Interviewer: What part of the target does this binder cover?

Designer: It covers a set of strands and adjoining loops on a DUF2283 domain-containing protein from Streptomyces, where hydrophobic side chains lie among many acidic ones. All structures and outcomes here are computed predictions, and real binding may differ.

Interviewer: The target sequence is: MHIDYDRENDTAYVSLVAHVADGAAVRQIPVDGVGADAEVFLDVDASGRLLGIEVIGAGGALPVEVLEQASTG

The starting minibinder, of 85 residues, is: NSPARAFEQVVEFVKSQSGYPQASDARDFSNLMPGVDHQIVFDAVVKYKDIVEAAYKADPGSETLEQRYFLLRKLAYIYKAKAAQ

Each round is compared with the parent, the best design so far. What happens with Y20Q, P21K, A26Q and K74Y together?

Designer: The variant ranks far worse. In the parent, binder loop residues Y20 and P21 meet the target strand around Q28, A26 touches target N9, and K74 reaches target Q28, F41, E54 and I56. The variant cannot be placed reliably, and no single mutation can be blamed.

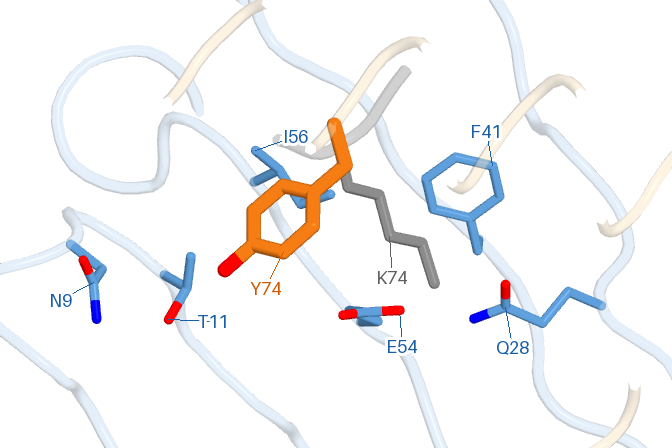
K74Y with target Q28, F41, E54 and I56, showing the old side chain in gray, the new in orange and target residues in blue. Only one of the repeated predictions is pictured each time, with dashes for its possible hydrogen bonds; the text goes by what most predictions agree on, which may be fewer bonds.

Interviewer: What about F70L, in helix 4?

Designer: It ranks worse. The binder's phenylalanine rests against target Q28, P30 and F41, which leucine only grazes. Leucine is still hydrophobic, but probably lacks the breadth to cover this patch.

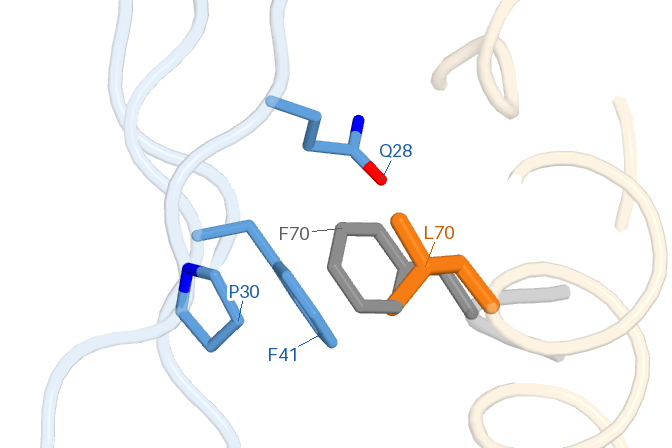
F70L with target Q28, P30 and F41.

Interviewer: And F70Q?

Designer: That is predicted to bind far more weakly. No dependable binding arrangement emerges, though a flexible, polar amide is plausibly a poor replacement for a ring against target P30 and F41.

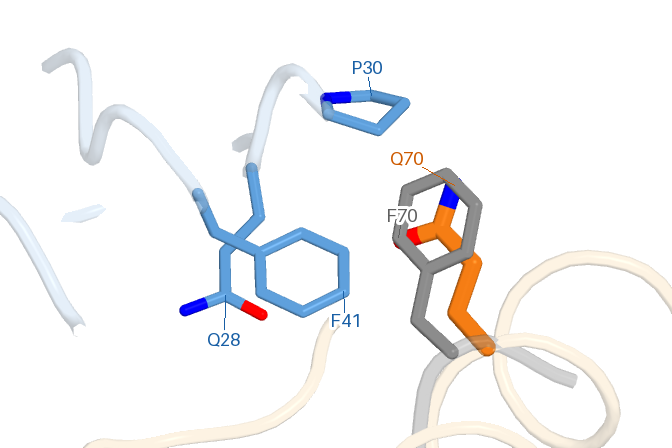
F70Q beside target Q28, P30 and F41.

Interviewer: How does F70Y fare?

Designer: It ranks about the same, so F70 stays. Tyrosine keeps the contacts with target Q28, P30 and F41, suggesting that the aromatic ring is what counts.

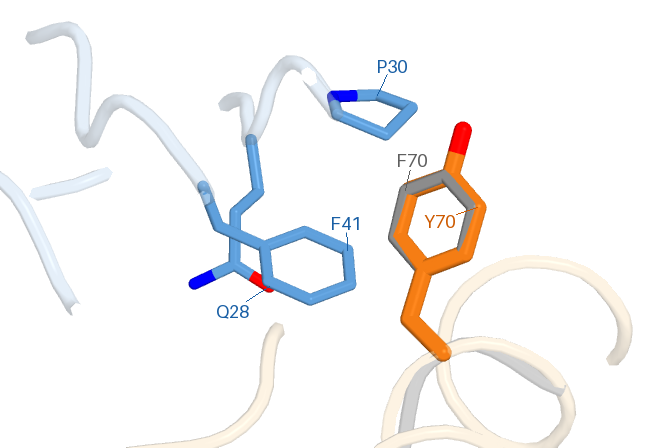
F70Y with target Q28, P30 and F41.

Interviewer: What does K74Y do alone?

Designer: It is expected to hurt badly. The parent's lysine, in helix 4, lies along target F41 and I56, hydrogen bonds to Q28 and forms a salt bridge with E54. Tyrosine removes the charge and may be too bulky. Even without the other mutations, it leaves the binder's placement uncertain.

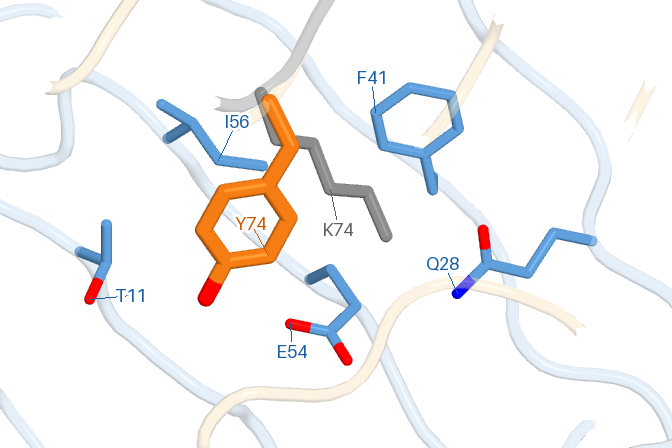
K74Y among target T11, Q28, F41, E54 and I56.

Interviewer: And P21S, in the loop?

Designer: It ranks better and becomes the parent. Either residue hydrogen bonds to target Q28 through its backbone. Binder R73 gains packing against target E39, while binder A23 and A26 lose some packing. These shifts don't clearly explain the gain.

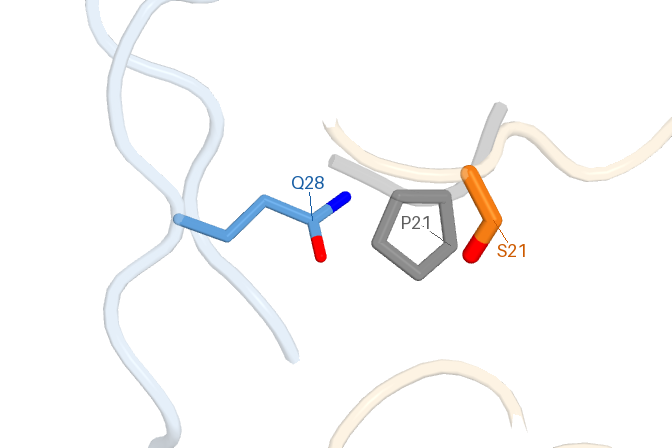
P21S beside target Q28.

Interviewer: What follows from K82E, near the end of helix 4?

Designer: Predicted binding is much weaker. Lysine hydrogen bonds to target N9 and the backbone of E8. Glutamate loses those bonds and brings a negative charge close to E8, so repulsion probably contributes.

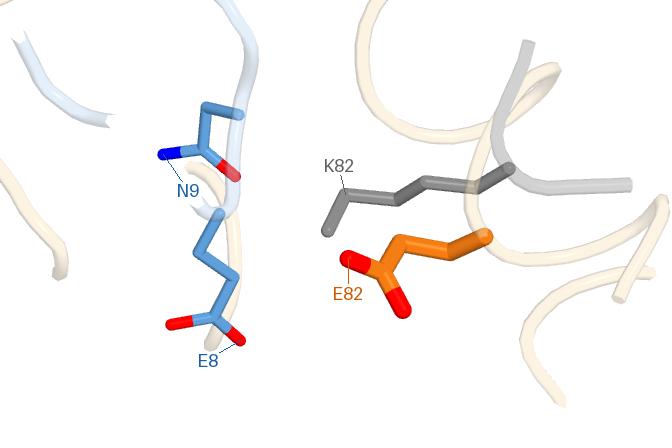
K82E with target E8 and N9.

Interviewer: What about A23Q, in helix 2?

Designer: It is predicted to bind more tightly and is carried forward. Alanine hardly reaches target T11 and E54. Glutamine hydrogen bonds to the target backbone at D4 and T11, bonds to the T11 side chain and rests against D6. Its amide can both donate and accept hydrogen bonds, which seems to suit these strands.

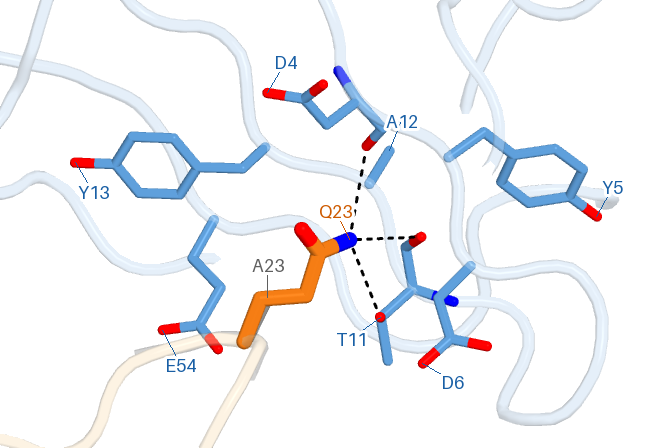
A23Q with target D4, D6, T11 and E54.

Interviewer: How does K74T do in this parent?

Designer: The ranking is essentially unchanged, and K74 stays. Threonine keeps only the contact with target I56, giving up the E54 salt bridge. However, binder Q22 now engages target Q28, F41 and E54, which may compensate.

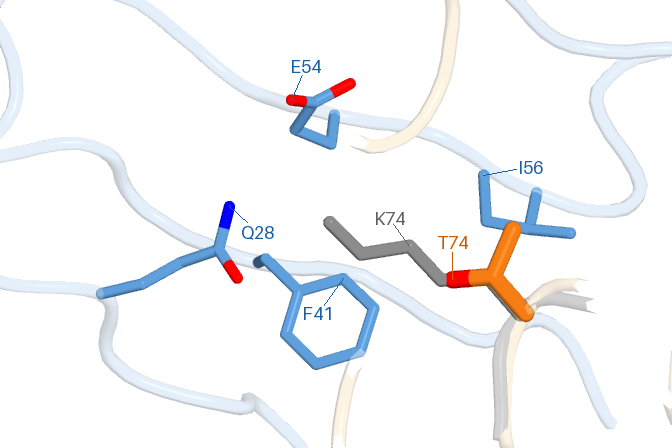
K74T with target Q28, F41, E54 and I56.

Interviewer: And K74V?

Designer: It also ranks level with the parent and is not kept. Valine touches target F41 and I56, and binder Q22 again takes over the hydrogen bond to target Q28. A positive charge here appears dispensable.

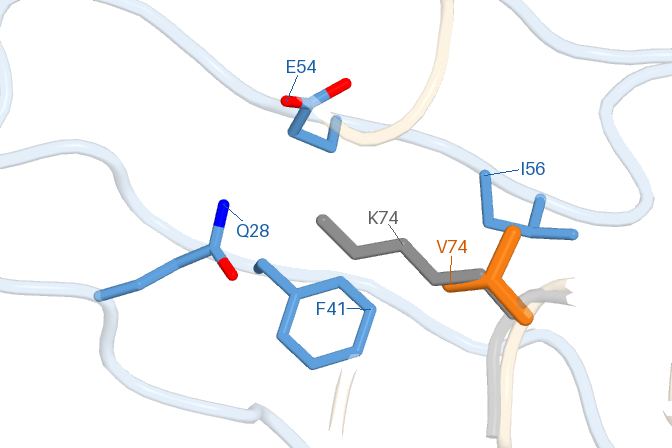
K74V among target Q28, F41, E54 and I56.

Interviewer: Back in the loop, what does S21Q do?

Designer: It is expected to make little difference, so S21 remains. Glutamine bonds to the target backbone at A21, A24 and A25, while the backbone bond to target Q28 passes from binder position 21 to Y20. Packing lost elsewhere, including binder I78 against target I56, may offset the additions.

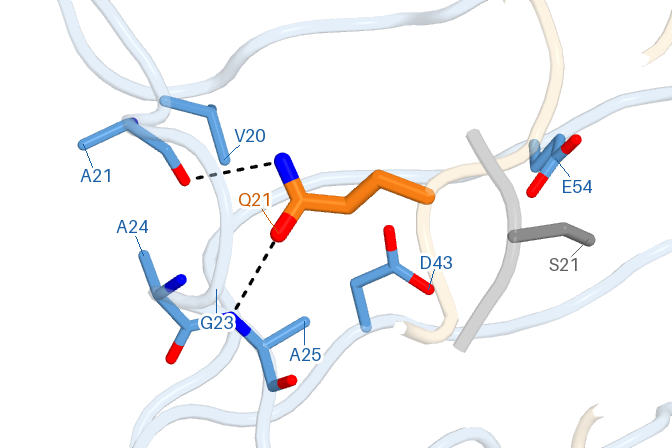
S21Q with target A21, A24 and A25.

Interviewer: What happens with F70Y in the current parent?

Designer: Once more it ranks about the same, and F70 stays. Both rings cover target Q28, P30 and F41, and the added hydroxyl brings no evident benefit.

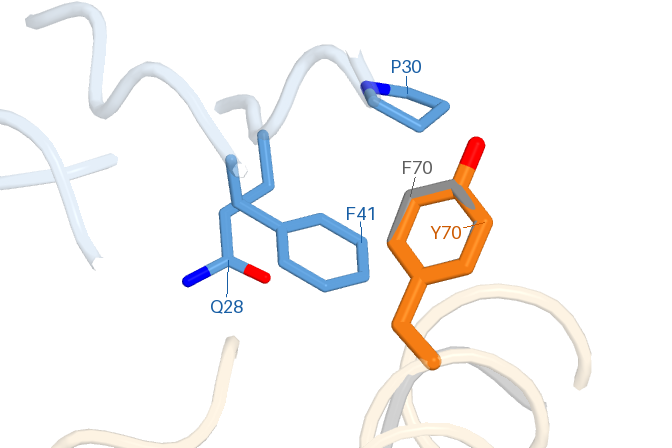
F70Y beside target Q28, P30 and F41.

Interviewer: And Q23L?

Designer: That ranks far worse. Leucine lies against target T11 and Y13, and its backbone bonds to E54, but glutamine's hydrogen bonds to target D4 and T11 disappear. Alongside the alanine result, this suggests the site rewards polar bonding more than bulk.

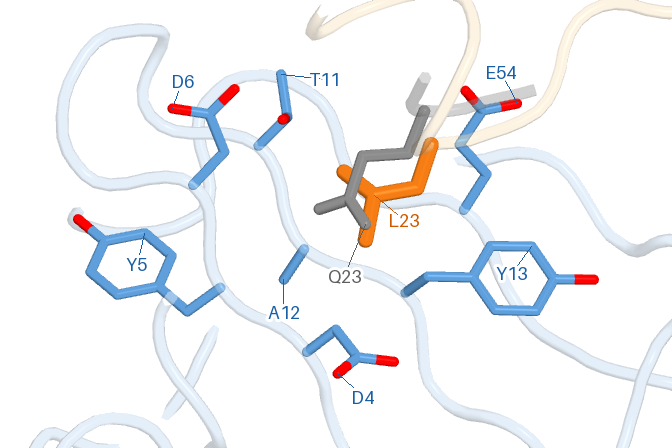
Q23L with target D4, T11, Y13 and E54.

Interviewer: What about R27M, in the binder's helix 2?

Designer: It is expected to hurt a great deal. Arginine forms a salt bridge with target D6, whereas uncharged methionine finds no lasting contact. Binder Q23 also loses its bond to target D4, so the salt bridge may help hold that neighbor in place.

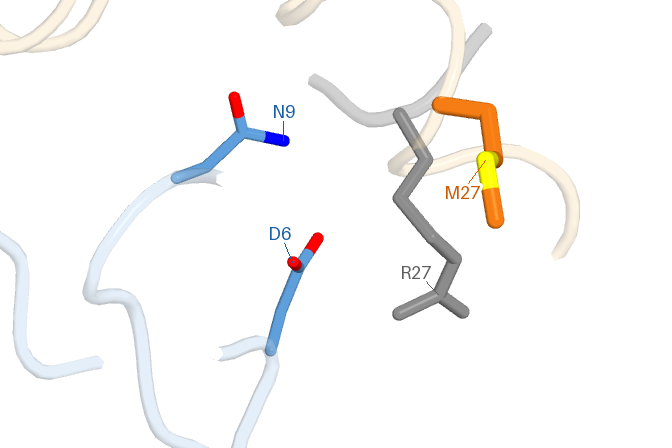
R27M with target D6 and N9.

Interviewer: How does the round with S21E, R27K, F70L and Y77A turn out?

Designer: It ranks worse. Binder E21 sits near the similarly charged target D22, and L70 loses target P30, though K27 preserves the bridge to target D6. In helix 4, Y77 spans target D37, A38, E39, I56 and G57, while alanine reaches only I56. F70L hurts alone in an earlier parent, but the shares here cannot be separated.

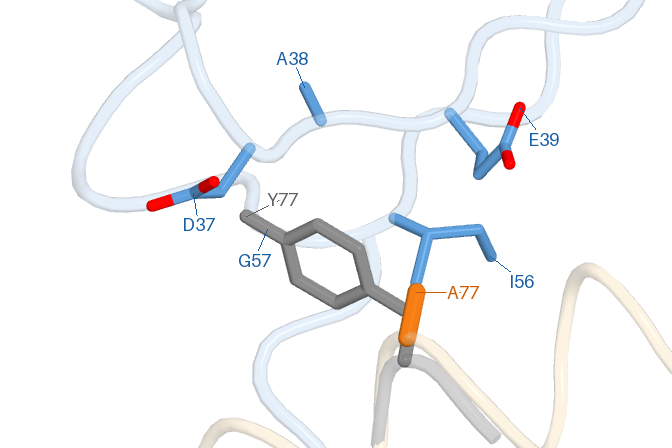
Y77A with target D37, A38, E39, I56 and G57.

Interviewer: What does K74L do?

Designer: It is predicted to bind far more weakly. Of lysine's partners, leucine keeps only target I56. So does threonine, so lost charge alone is an unlikely explanation. Here binder Q22 gains no compensating contacts, and binder Y77 loses its packing against target D37, A38 and E39. Leucine branches farther from the backbone than threonine or valine, and that shape may fit poorly.

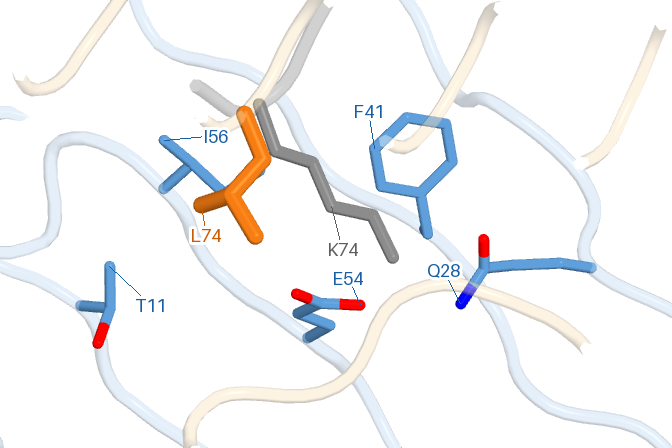
K74L among target T11, Q28, F41, E54 and I56.

Interviewer: And S21P, A26E, P34K and Y77V together?

Designer: The combination ranks better and becomes the parent. Binder P21 keeps the backbone bond to target Q28 and adds packing there. V77 retains target E39 and I56 but gives up tyrosine's other contacts, including D37, which now forms a salt bridge with binder K80. Loop residue K34 only brushes target E8, and E26 trades a backbone bond to target N9 for a seemingly unfavorable spot near target E54. The new salt bridge may help, but no mutation can take individual credit.

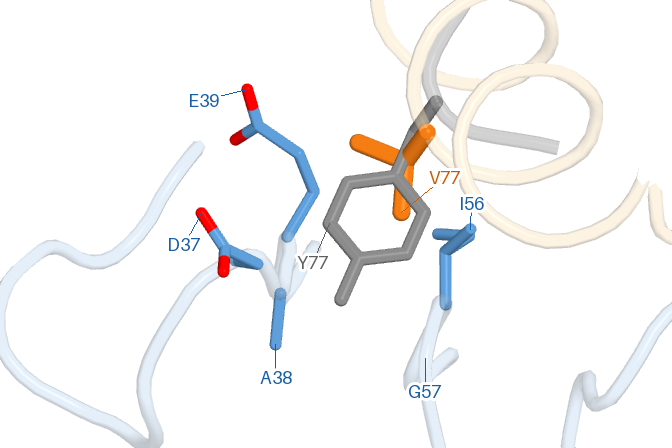
Y77V with target D37, A38, E39, I56 and G57.

Interviewer: What about Y20G, E26M, E63L and K82R?

Designer: They rank far worse, and the parent stands. Glycine removes the ring that lies along target V26, R27 and Q28, and arginine replaces the lysine bonded to target E8 and N9. Binder E26 sits near target E54, and E63, in helix 4, scarcely meets target V26. Losing the ring is a plausible cause, but the modelled complex is too uncertain to tell, and the mutations come together.

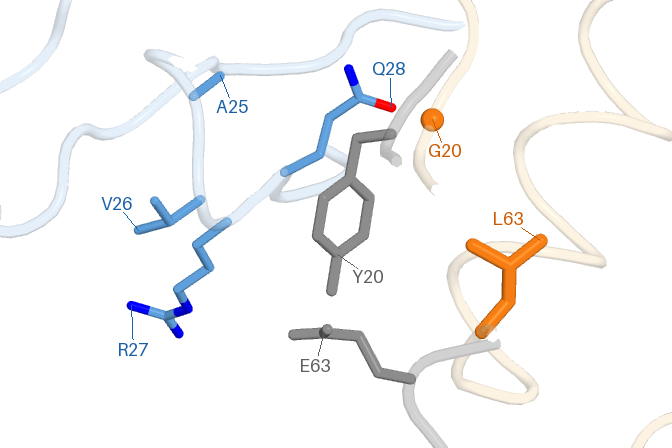
Y20G and E63L, with the variant laid onto the parent's pose, beside target A25, V26, R27 and Q28.

Interviewer: Which design is best overall?

Designer: The one carrying A23Q, A26E, P34K and Y77V, with proline back at position 21. It ranks far better than the start, and its interface is predicted with confidence.

Its sequence is: NSPARAFEQVVEFVKSQSGYPQQSDERDFSNLMKGVDHQIVFDAVVKYKDIVEAAYKADPGSETLEQRYFLLRKLAVIYKAKAAQ

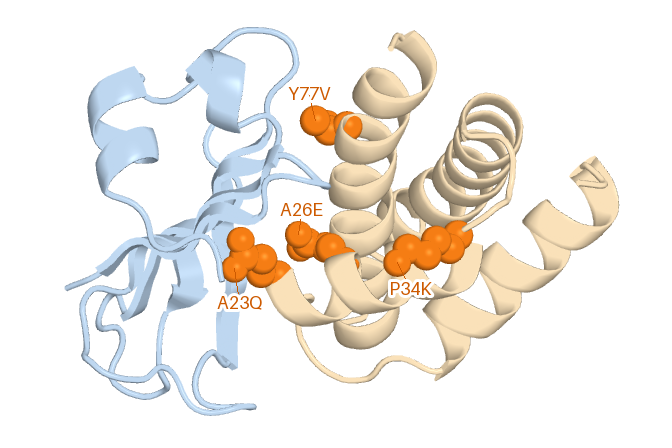
The whole final complex, with the target pale blue, the binder pale orange and side chains that differ from the start as orange spheres.

Interviewer: So what does this target want from a binder?

Designer: The predictions favor polar partners around its acidic residues: glutamine at binder position 23 to bond with target D4 and T11, a positive side chain at 27 for target D6, and lysine at 82 for target E8 and N9. Binder R73 and K80 add salt bridges to target E39 and D37, though neither is varied.

For packing, they favor phenylalanine or tyrosine at binder position 70, over target P30 and F41. Binder Y20 and I78 also line the interface, although their contributions are not isolated. Position 74 accepts lysine, threonine or valine against target I56. Position 21 tolerates several side chains, and valine serves at 77, at least in combination.

They argue against leucine at binder position 23, methionine at 27, leucine or glutamine at 70, leucine or tyrosine at 74, and a negative charge at 82.